# Shaping a minibinder against a bacterial EIIA protein

Our target is the ascorbate-specific EIIA component of the bacterial phosphotransferase system, part of a relay that couples ascorbate uptake to phosphorylation. The site combines loops carrying Tyr54, Leu57 and His65 through Pro68 with a helix that presents Ser106, His109, the hydrophobic Met110, Ile113 and Val114, and the acidic Asp118 and Glu121.

Here is the target: MLKRMLEENIQVIKEIESWEEAISCASKPLLEKKLIETKYVEAMIQNIRELGPYVVLMPGVAMPHSRPEHGVNETSMSLLKIDDGVSFSERKEDVKLVFILAAKDSTSHMDAIVGLTDLLECEDRVRMLTEAKNSDEIYSII

We start from this 74-residue minibinder: MTRLELAEEVLLEFKEEDPEIKKIEKLGGNLLIVKLDDEGAKKYAIDLDFIDDDVDDDEFSEQVRDLYNKYVKQ

Modelled complex:
């Protein structure tokens, strides 16, 4: 499930100026496919501004998301790998893996999160993802 | 007490009464993972983003119970 959702939605970049730009950049494949609307990207950024970086799931990994009514057209996911990392939280490890989750309903939302936790519980795979050089390598690891 | 801590407390009450629940894990600032077996094959995610923002602790806890019953027991 996770692998199918991420097909053609994986990007690798060297650096990015801010976590806001990281969310915008990570969202581009979903925007281009019209799976989410621009207001969904704005909602994810606003959530973090209001609540803090609650989206950081573990050192180096974040999963920005918002509610379906904030602009989800189809349940989807993207991954942006940032070689140099970007700060979501001061004085904490920079984030290198940004998973955008867009879920059309609460059931698909839960299923996507469960699928992601299976990946993240495998320390070897998380390490391989952070070391990957391009999107094809990431896709093969997932 | 944070919303995440309150939610964990509610779920731990269910765990005490239901032997199928093996573990409650916090993930990030807004997620709880409910694991039902030793193999980790059956688990559920409760995302506090689906709970109304402007509610007191009693109503918050009730909405956590509602999510648990909807996804874990259903």
């Amino acid at each position: 499930m996770l692998k199918r959702m991420l097909e053609e939605n994986i990007q690798v970049i060297k650096e990015i100026e801010s976590w806001e730009e990281a969310i915008s950049c990570a969202s581009k494949p979903l925007l281009e496919k019209k799976l989410i609307e621009t207001k969904y990207v704005e909602a994810m950024i606003q959530n973090i501004r209001e609540l803090g970086p609650y989206v950081v799931l573990m050192p180096g990994v974040a999963m920005p998301h918002s509610r379906p009514e904030h602009g989800v057209n189809e349940t989807s996911m993207s991954l942006l790998k940032i070689d140099d990392g970007v700060s979501f939280s001061e004085r904490k490890e920079d984030v290198k893996l940004v998973f955008i989750l867009a879920a059309k309903d609460s059931t698909s939302h839960m299923d996507a999160i469960v699928g992601l936790t299976d990946l993240l519980e495998c320390e070897d795979r998380v390490r391989m993802l952070t070391e990957a050089k391009n999107s094809d390598e990431i896709y093969s690891i997932i | 007490m944070t919303r995440l801590e309150l939610a964990e407390e509610v779920l731990l009450e269910f765990k005490e009464e239901d032997p199928e629940i093996k573990k409650i894990e916090k993930l990030g600032g807004n997620l709880l993972i409910v694991k039902l077996d030793d193999e980790g094959a059956k688990k559920y995610a409760i995302d506090l983003d689906f709970i109304d923002d402007d509610v007191d602790d009693d109503e918050f806890s009730e909405q956590v119970r509602d999510l648990y019953n909807k996804y874990v027991k259903q």

All structures and outcomes here come from computational prediction, with nothing measured. Each variant is made from, and compared with, the best design so far, which we call the reference.

## 1. p.Asp47Ser

We begin with p.Asp47Ser, and predicted binding is stronger. In this binder loop, aspartate hydrogen-bonds to target His65 and His109, whereas serine simply rests against His109. The binder shifts, giving up contact with target Tyr54 but forming backbone hydrogen bonds from its Gly28 to target His65 and its Leu48 to target Arg67. Binder Glu25 also escapes the like charge of target Glu121. Perhaps the smaller side chain permits this reseating. We carry Ser47 forward.

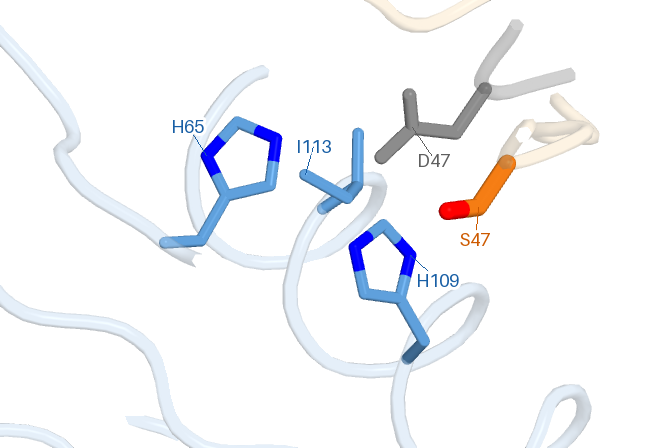
Here is p.Asp47Ser, with the old side chain gray, the new one orange, and target His65, His109 and Ile113 blue. These views use one predicted model apiece and draw its polar contacts as dashes; a bond that most other predictions lack is treated as absent in the text.

## 2. p.Gly28Arg

With p.Gly28Arg, we get a large predicted loss. The loop glycine makes a backbone hydrogen bond to target His65, while the arginine variant cannot be reliably placed. This spot may need glycine's compactness or backbone freedom.

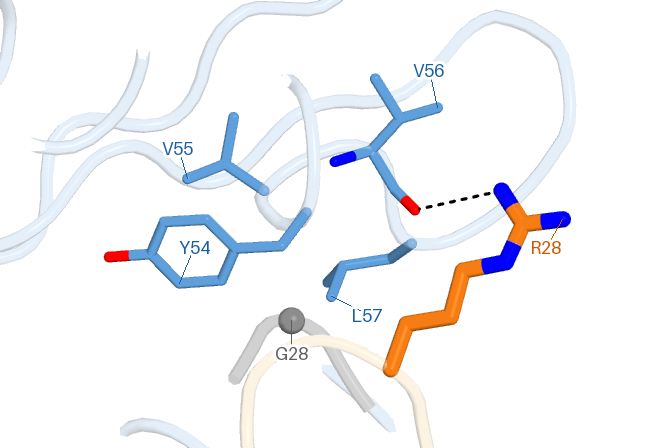
We see p.Gly28Arg beside target Tyr54, Val55, Val56 and Leu57.

## 3. p.Leu27Ile + p.Asp49Arg

The variant p.Leu27Ile + p.Asp49Arg is a much poorer predicted binder. In the reference, first-strand Leu27 meets target Leu57, and loop residue Asp49 lies against target Ser66 and Arg67. Afterwards, no dependable complex emerges. Repulsion between arginines is plausible, but isoleucine's different branching could also matter.

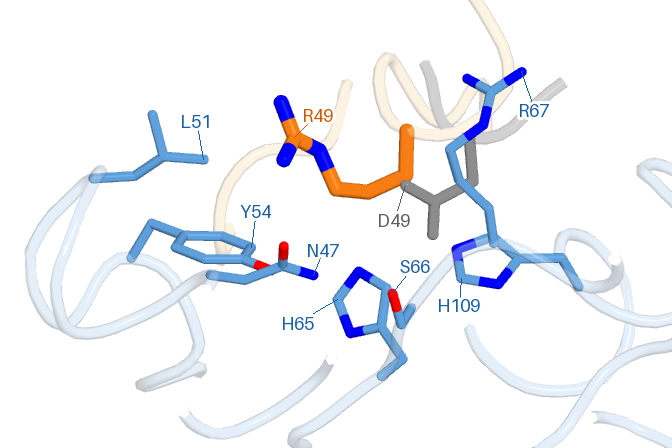
This is p.Asp49Arg amid target residues including His65, Ser66 and Arg67.

## 4. p.Ser47Asn + p.Asp49Glu

For p.Ser47Asn + p.Asp49Glu, predicted binding is far weaker. Binder Asn47 adds a hydrogen bond to target His109, and Glu49 adds one to target His65. However, the bonds from binder Lys43 to target Thr117 and binder Leu48 to target Arg67 disappear. Longer side chains may buy local bonds at the expense of the wider fit.

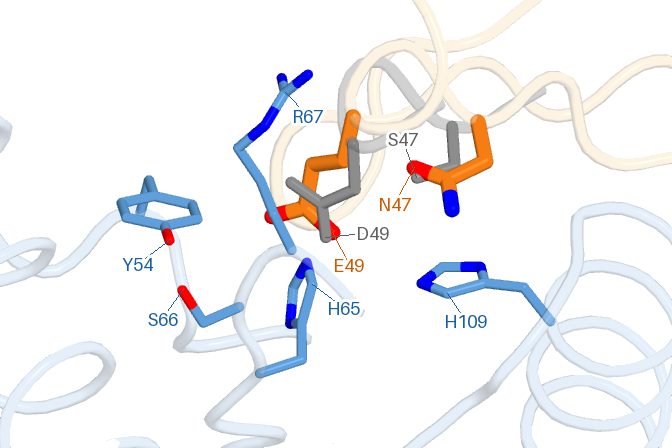
Here p.Ser47Asn + p.Asp49Glu appears with target Tyr54, His65, Ser66, Arg67 and His109.

## 5. p.Phe50Leu + p.Ile51Tyr

Next, p.Phe50Leu + p.Ile51Tyr brings a large predicted loss. Binder Phe50 nestles among target Pro68, Ala103, Asp105, Ser106 and His109; leucine leaves that pocket and only grazes target Leu51 and Tyr54. Binder position 51 trades its backbone bond to target Arg67 for side-chain contacts, including a hydrogen bond to target Tyr54. The loop apparently rearranges, and either substitution could be responsible.

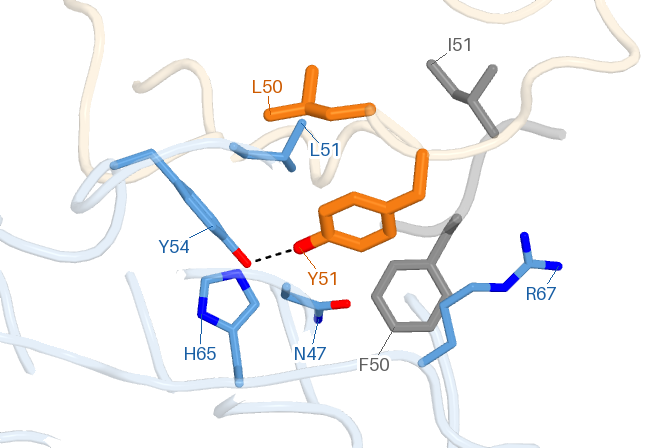
The old binder is overlaid on the p.Phe50Leu + p.Ile51Tyr pose, with target Asn47, Leu51, Tyr54, His65 and Arg67.

## 6. p.Ser47Lys

Introducing p.Ser47Lys makes predicted binding much weaker. Serine fits against target His109, but with lysine the binder's placement becomes uncertain. A long, charged side chain is probably hard to accommodate here.

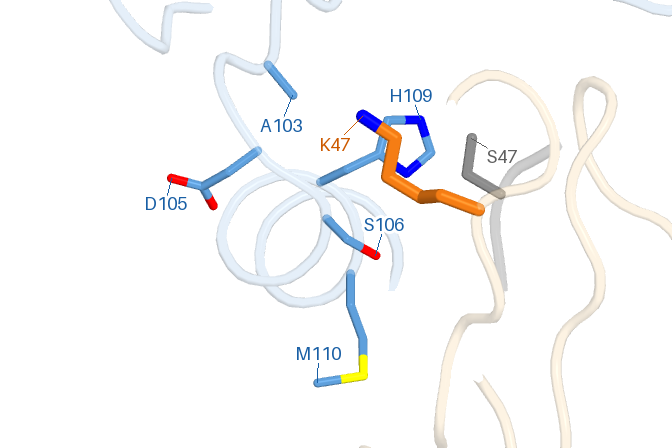
The p.Ser47Lys variant is superimposed on the reference pose, near target Ser106, His109 and Met110.

## 7. p.Ser47Ala

The substitution p.Ser47Ala gives a poorer predicted binder. Alanine still touches target His109, yet the binder loses hydrogen bonds to target Thr117 and Arg67, and its Tyr44 leaves target Met110. Smallness alone seems insufficient, although the contacts do not reveal what serine's hydroxyl contributes.

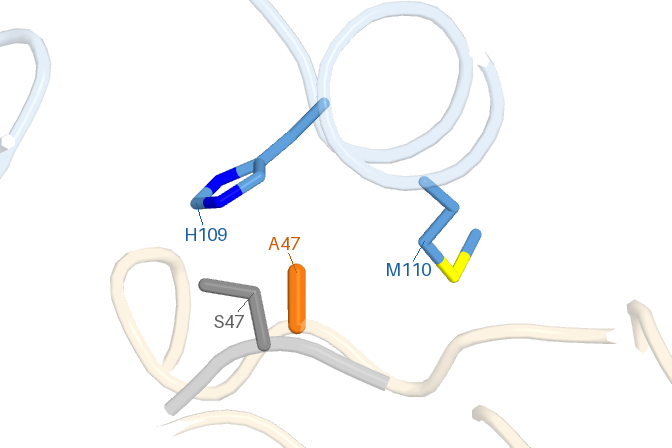
We see p.Ser47Ala with target His109 and Met110.

## 8. p.Lys43His + p.Asp53Gln

Combining p.Lys43His + p.Asp53Gln produces a large predicted loss. Lys43, on the binder's third strand, lies along target Val114, hydrogen-bonds to Thr117 and forms salt bridges with Asp118 and Glu121. The binder's loop residue Asp53 pairs with target Arg67. The variant has no convincing docked arrangement, possibly because both substitutions remove complementary charges.

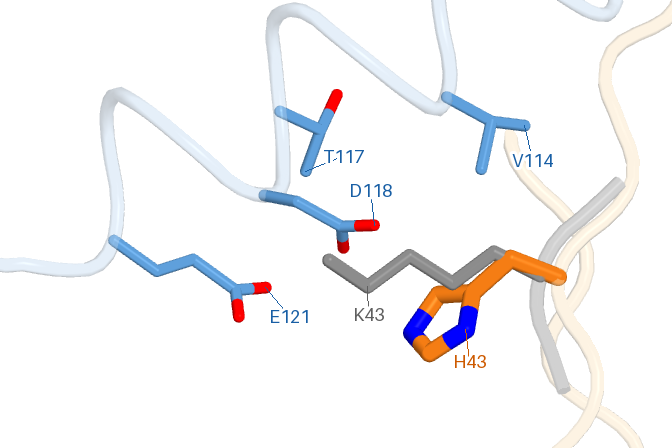
This view shows p.Lys43His with target Val114, Thr117, Asp118 and Glu121.

## 9. p.Tyr44Met + p.Tyr71Leu

With p.Tyr44Met + p.Tyr71Leu, predicted binding is essentially unchanged. Third-strand position 44 keeps touching target Met110, and position 71, in the binder's second helix, keeps target Ser106 and Met110. Binder Gln74 takes over Tyr71's hydrogen bond to target Thr107, which may compensate. The reference stays as it is.

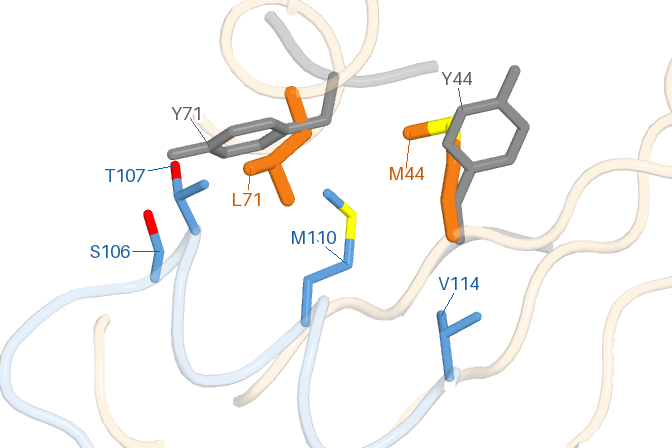
Here is p.Tyr44Met + p.Tyr71Leu beside target Ser106, Thr107, Met110 and Val114.

## 10. p.Leu32Thr + p.Asp53Gln

The pair p.Leu32Thr + p.Asp53Gln yields a far poorer predicted binder. Second-strand position 32 hardly reaches the target either way. Binder Gln53 merely brushes target Arg67, without aspartate's salt bridge. That could matter, but so could an effect of threonine on the binder's own fold.

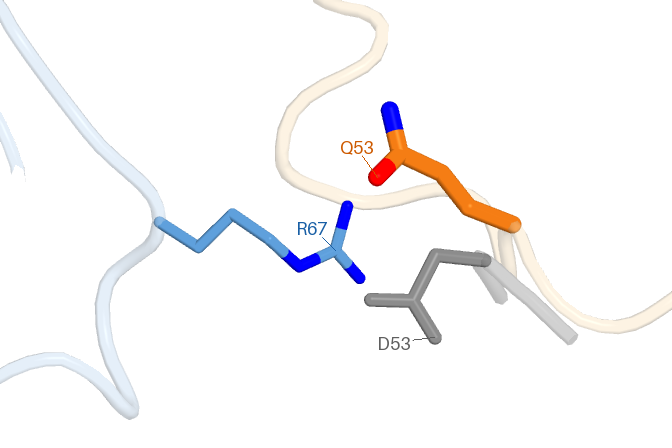
We see p.Asp53Gln next to target Arg67.

## 11. p.Phe50Asn + p.Tyr71Ile

After p.Phe50Asn + p.Tyr71Ile, predicted binding is much weaker. Binder Phe50 fills the pocket between target Pro68 and His109, while binder Tyr71 covers target Ser106, Thr107 and Met110. Without these rings, no trustworthy placement is found. Small, polar asparagine seems ill suited to that pocket, though its effect is not isolated.

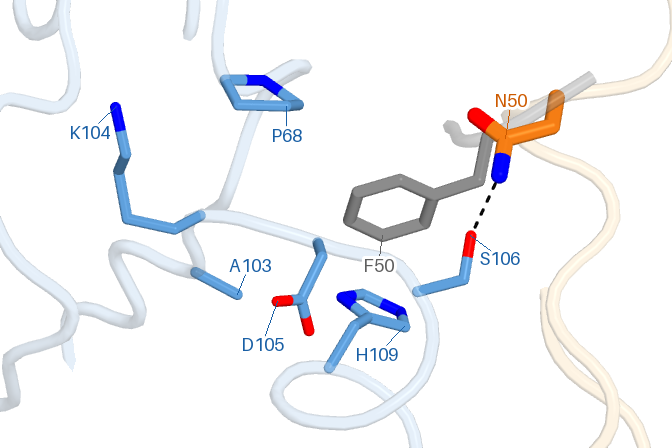
Here p.Phe50Asn is drawn with target Pro68, Ala103, Lys104, Asp105, Ser106 and His109.

## 12. p.Asp53Glu + p.Tyr71Gln

From p.Asp53Glu + p.Tyr71Gln comes a predicted gain. Binder Glu53 stays against target Arg67, losing the salt bridge but also aspartate's proximity to the negative target Glu69. Binder Gln71 still contacts target Ser106 and Met110, and hydrogen-bonds to Ser106 in place of Thr107. Reduced repulsion or the relocated bond might help; we cannot separate them. Both substitutions join Ser47 in the reference.

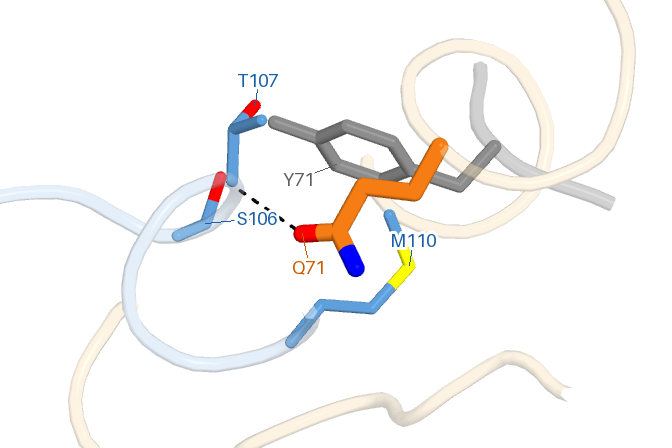
This is p.Tyr71Gln with target Ser106, Thr107 and Met110.

## 13. p.Asp49Leu

With p.Asp49Leu, predicted binding is weaker. Leucine preserves the contacts with target Ser66 and Arg67, including the backbone bond, and also reaches His65. Contacts alone do not explain the result, although aspartate may better suit the positive charge of target Arg67.

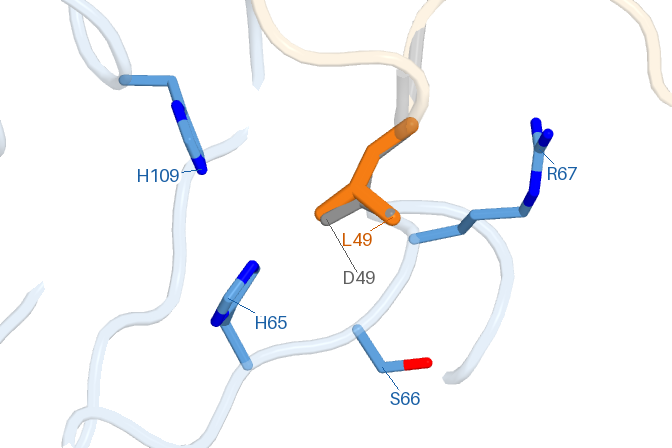
We see p.Asp49Leu among target His65, Ser66, Arg67 and His109.

## 14. p.Tyr44Leu

The substitution p.Tyr44Leu causes a large predicted loss. Both side chains touch target Met110. Elsewhere, the binder regains contacts with target Tyr54 and Glu121, while its Asp49 loses packing against target Ser66 and its Gln71 against target Ser106. Since methionine is tolerated in the earlier paired variant, leucine's branched shape may be the difficulty.

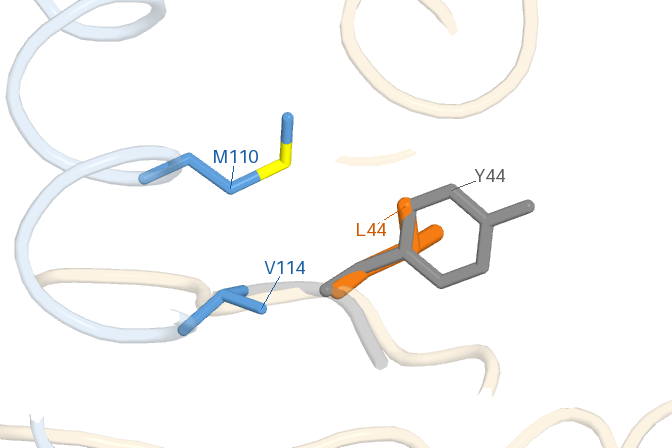
Here is p.Tyr44Leu beside target Met110 and Val114.

## 15. p.Leu27Gln + p.Lys43Glu

The variant p.Leu27Gln + p.Lys43Glu is a much poorer predicted binder, and its position on the target is unresolved. Glutamine replaces the hydrophobic partner of target Leu57, and glutamate reverses the charge facing target Asp118 and Glu121. Either change could plausibly undo the interface.

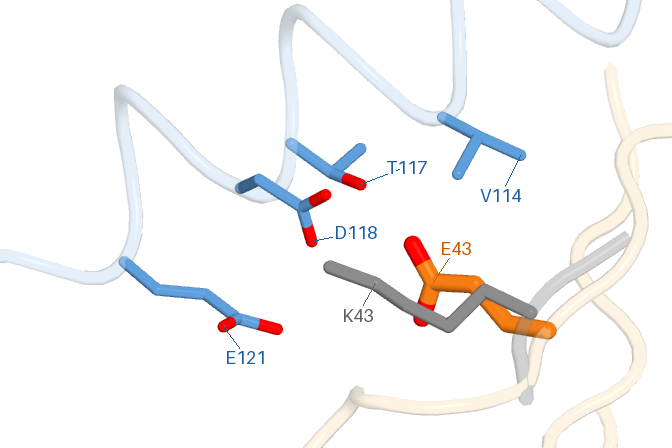
The variant is overlaid on the reference pose, showing p.Lys43Glu with target Val114, Thr117, Asp118 and Glu121.

## 16. p.Leu32Val + p.Ile51Ala

For p.Leu32Val + p.Ile51Ala, predicted binding is far weaker. Binder position 32 remains peripheral, and position 51 keeps its backbone bond to target Arg67, though binder Lys43 loses its hydrogen bond to target Thr117. Such modest changes hardly explain the outcome; the larger side chains may support the binder's own structure.

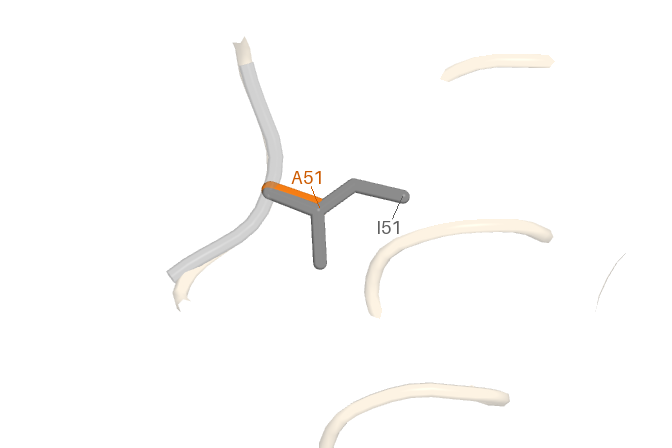
This is p.Ile51Ala, with no target residue near enough to draw.

## What this target wants

The best design overall is variant 12, carrying p.Asp47Ser + p.Asp53Glu + p.Tyr71Gln. It is a far better predicted binder than the start, with a confidently modelled interface.

Its sequence is: MTRLELAEEVLLEFKEEDPEIKKIEKLGGNLLIVKLDDEGAKKYAISLDFIDEDVDDDEFSEQVRDLYNKQVKQ

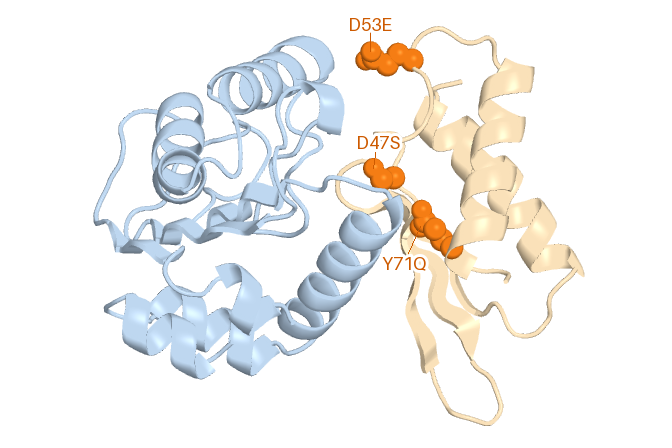
The final complex shows the target in pale blue, the binder in pale orange, and side chains changed from the start as orange spheres.

Along the target's helix, the predictions favor a positive Lys43 facing its Asp118 and Glu121, Tyr44 and Ala45 over its Met110 and Ile113, a small, polar Ser47 at its His109, and an aromatic Phe50 in the neighboring pocket. Binder Gln71 supplies a hydrogen bond to target Ser106.

At the target's loops, they favor a hydrophobic Leu27 against its Leu57, glycine at binder position 28, and a binder loop that grips target Arg67 through its backbone, with acidic residues at 49 and 53. Support for positions 27, 43, 50, 53 and 71 comes only from paired substitutions, so those preferences are less certain.

The predictions argue against arginine at binder position 28, lysine or alanine at 47, leucine at 44 or 49, and trimming Leu32 and Ile51 together. They favor preserving the fit across both helix and loops over adding a local contact that disturbs it.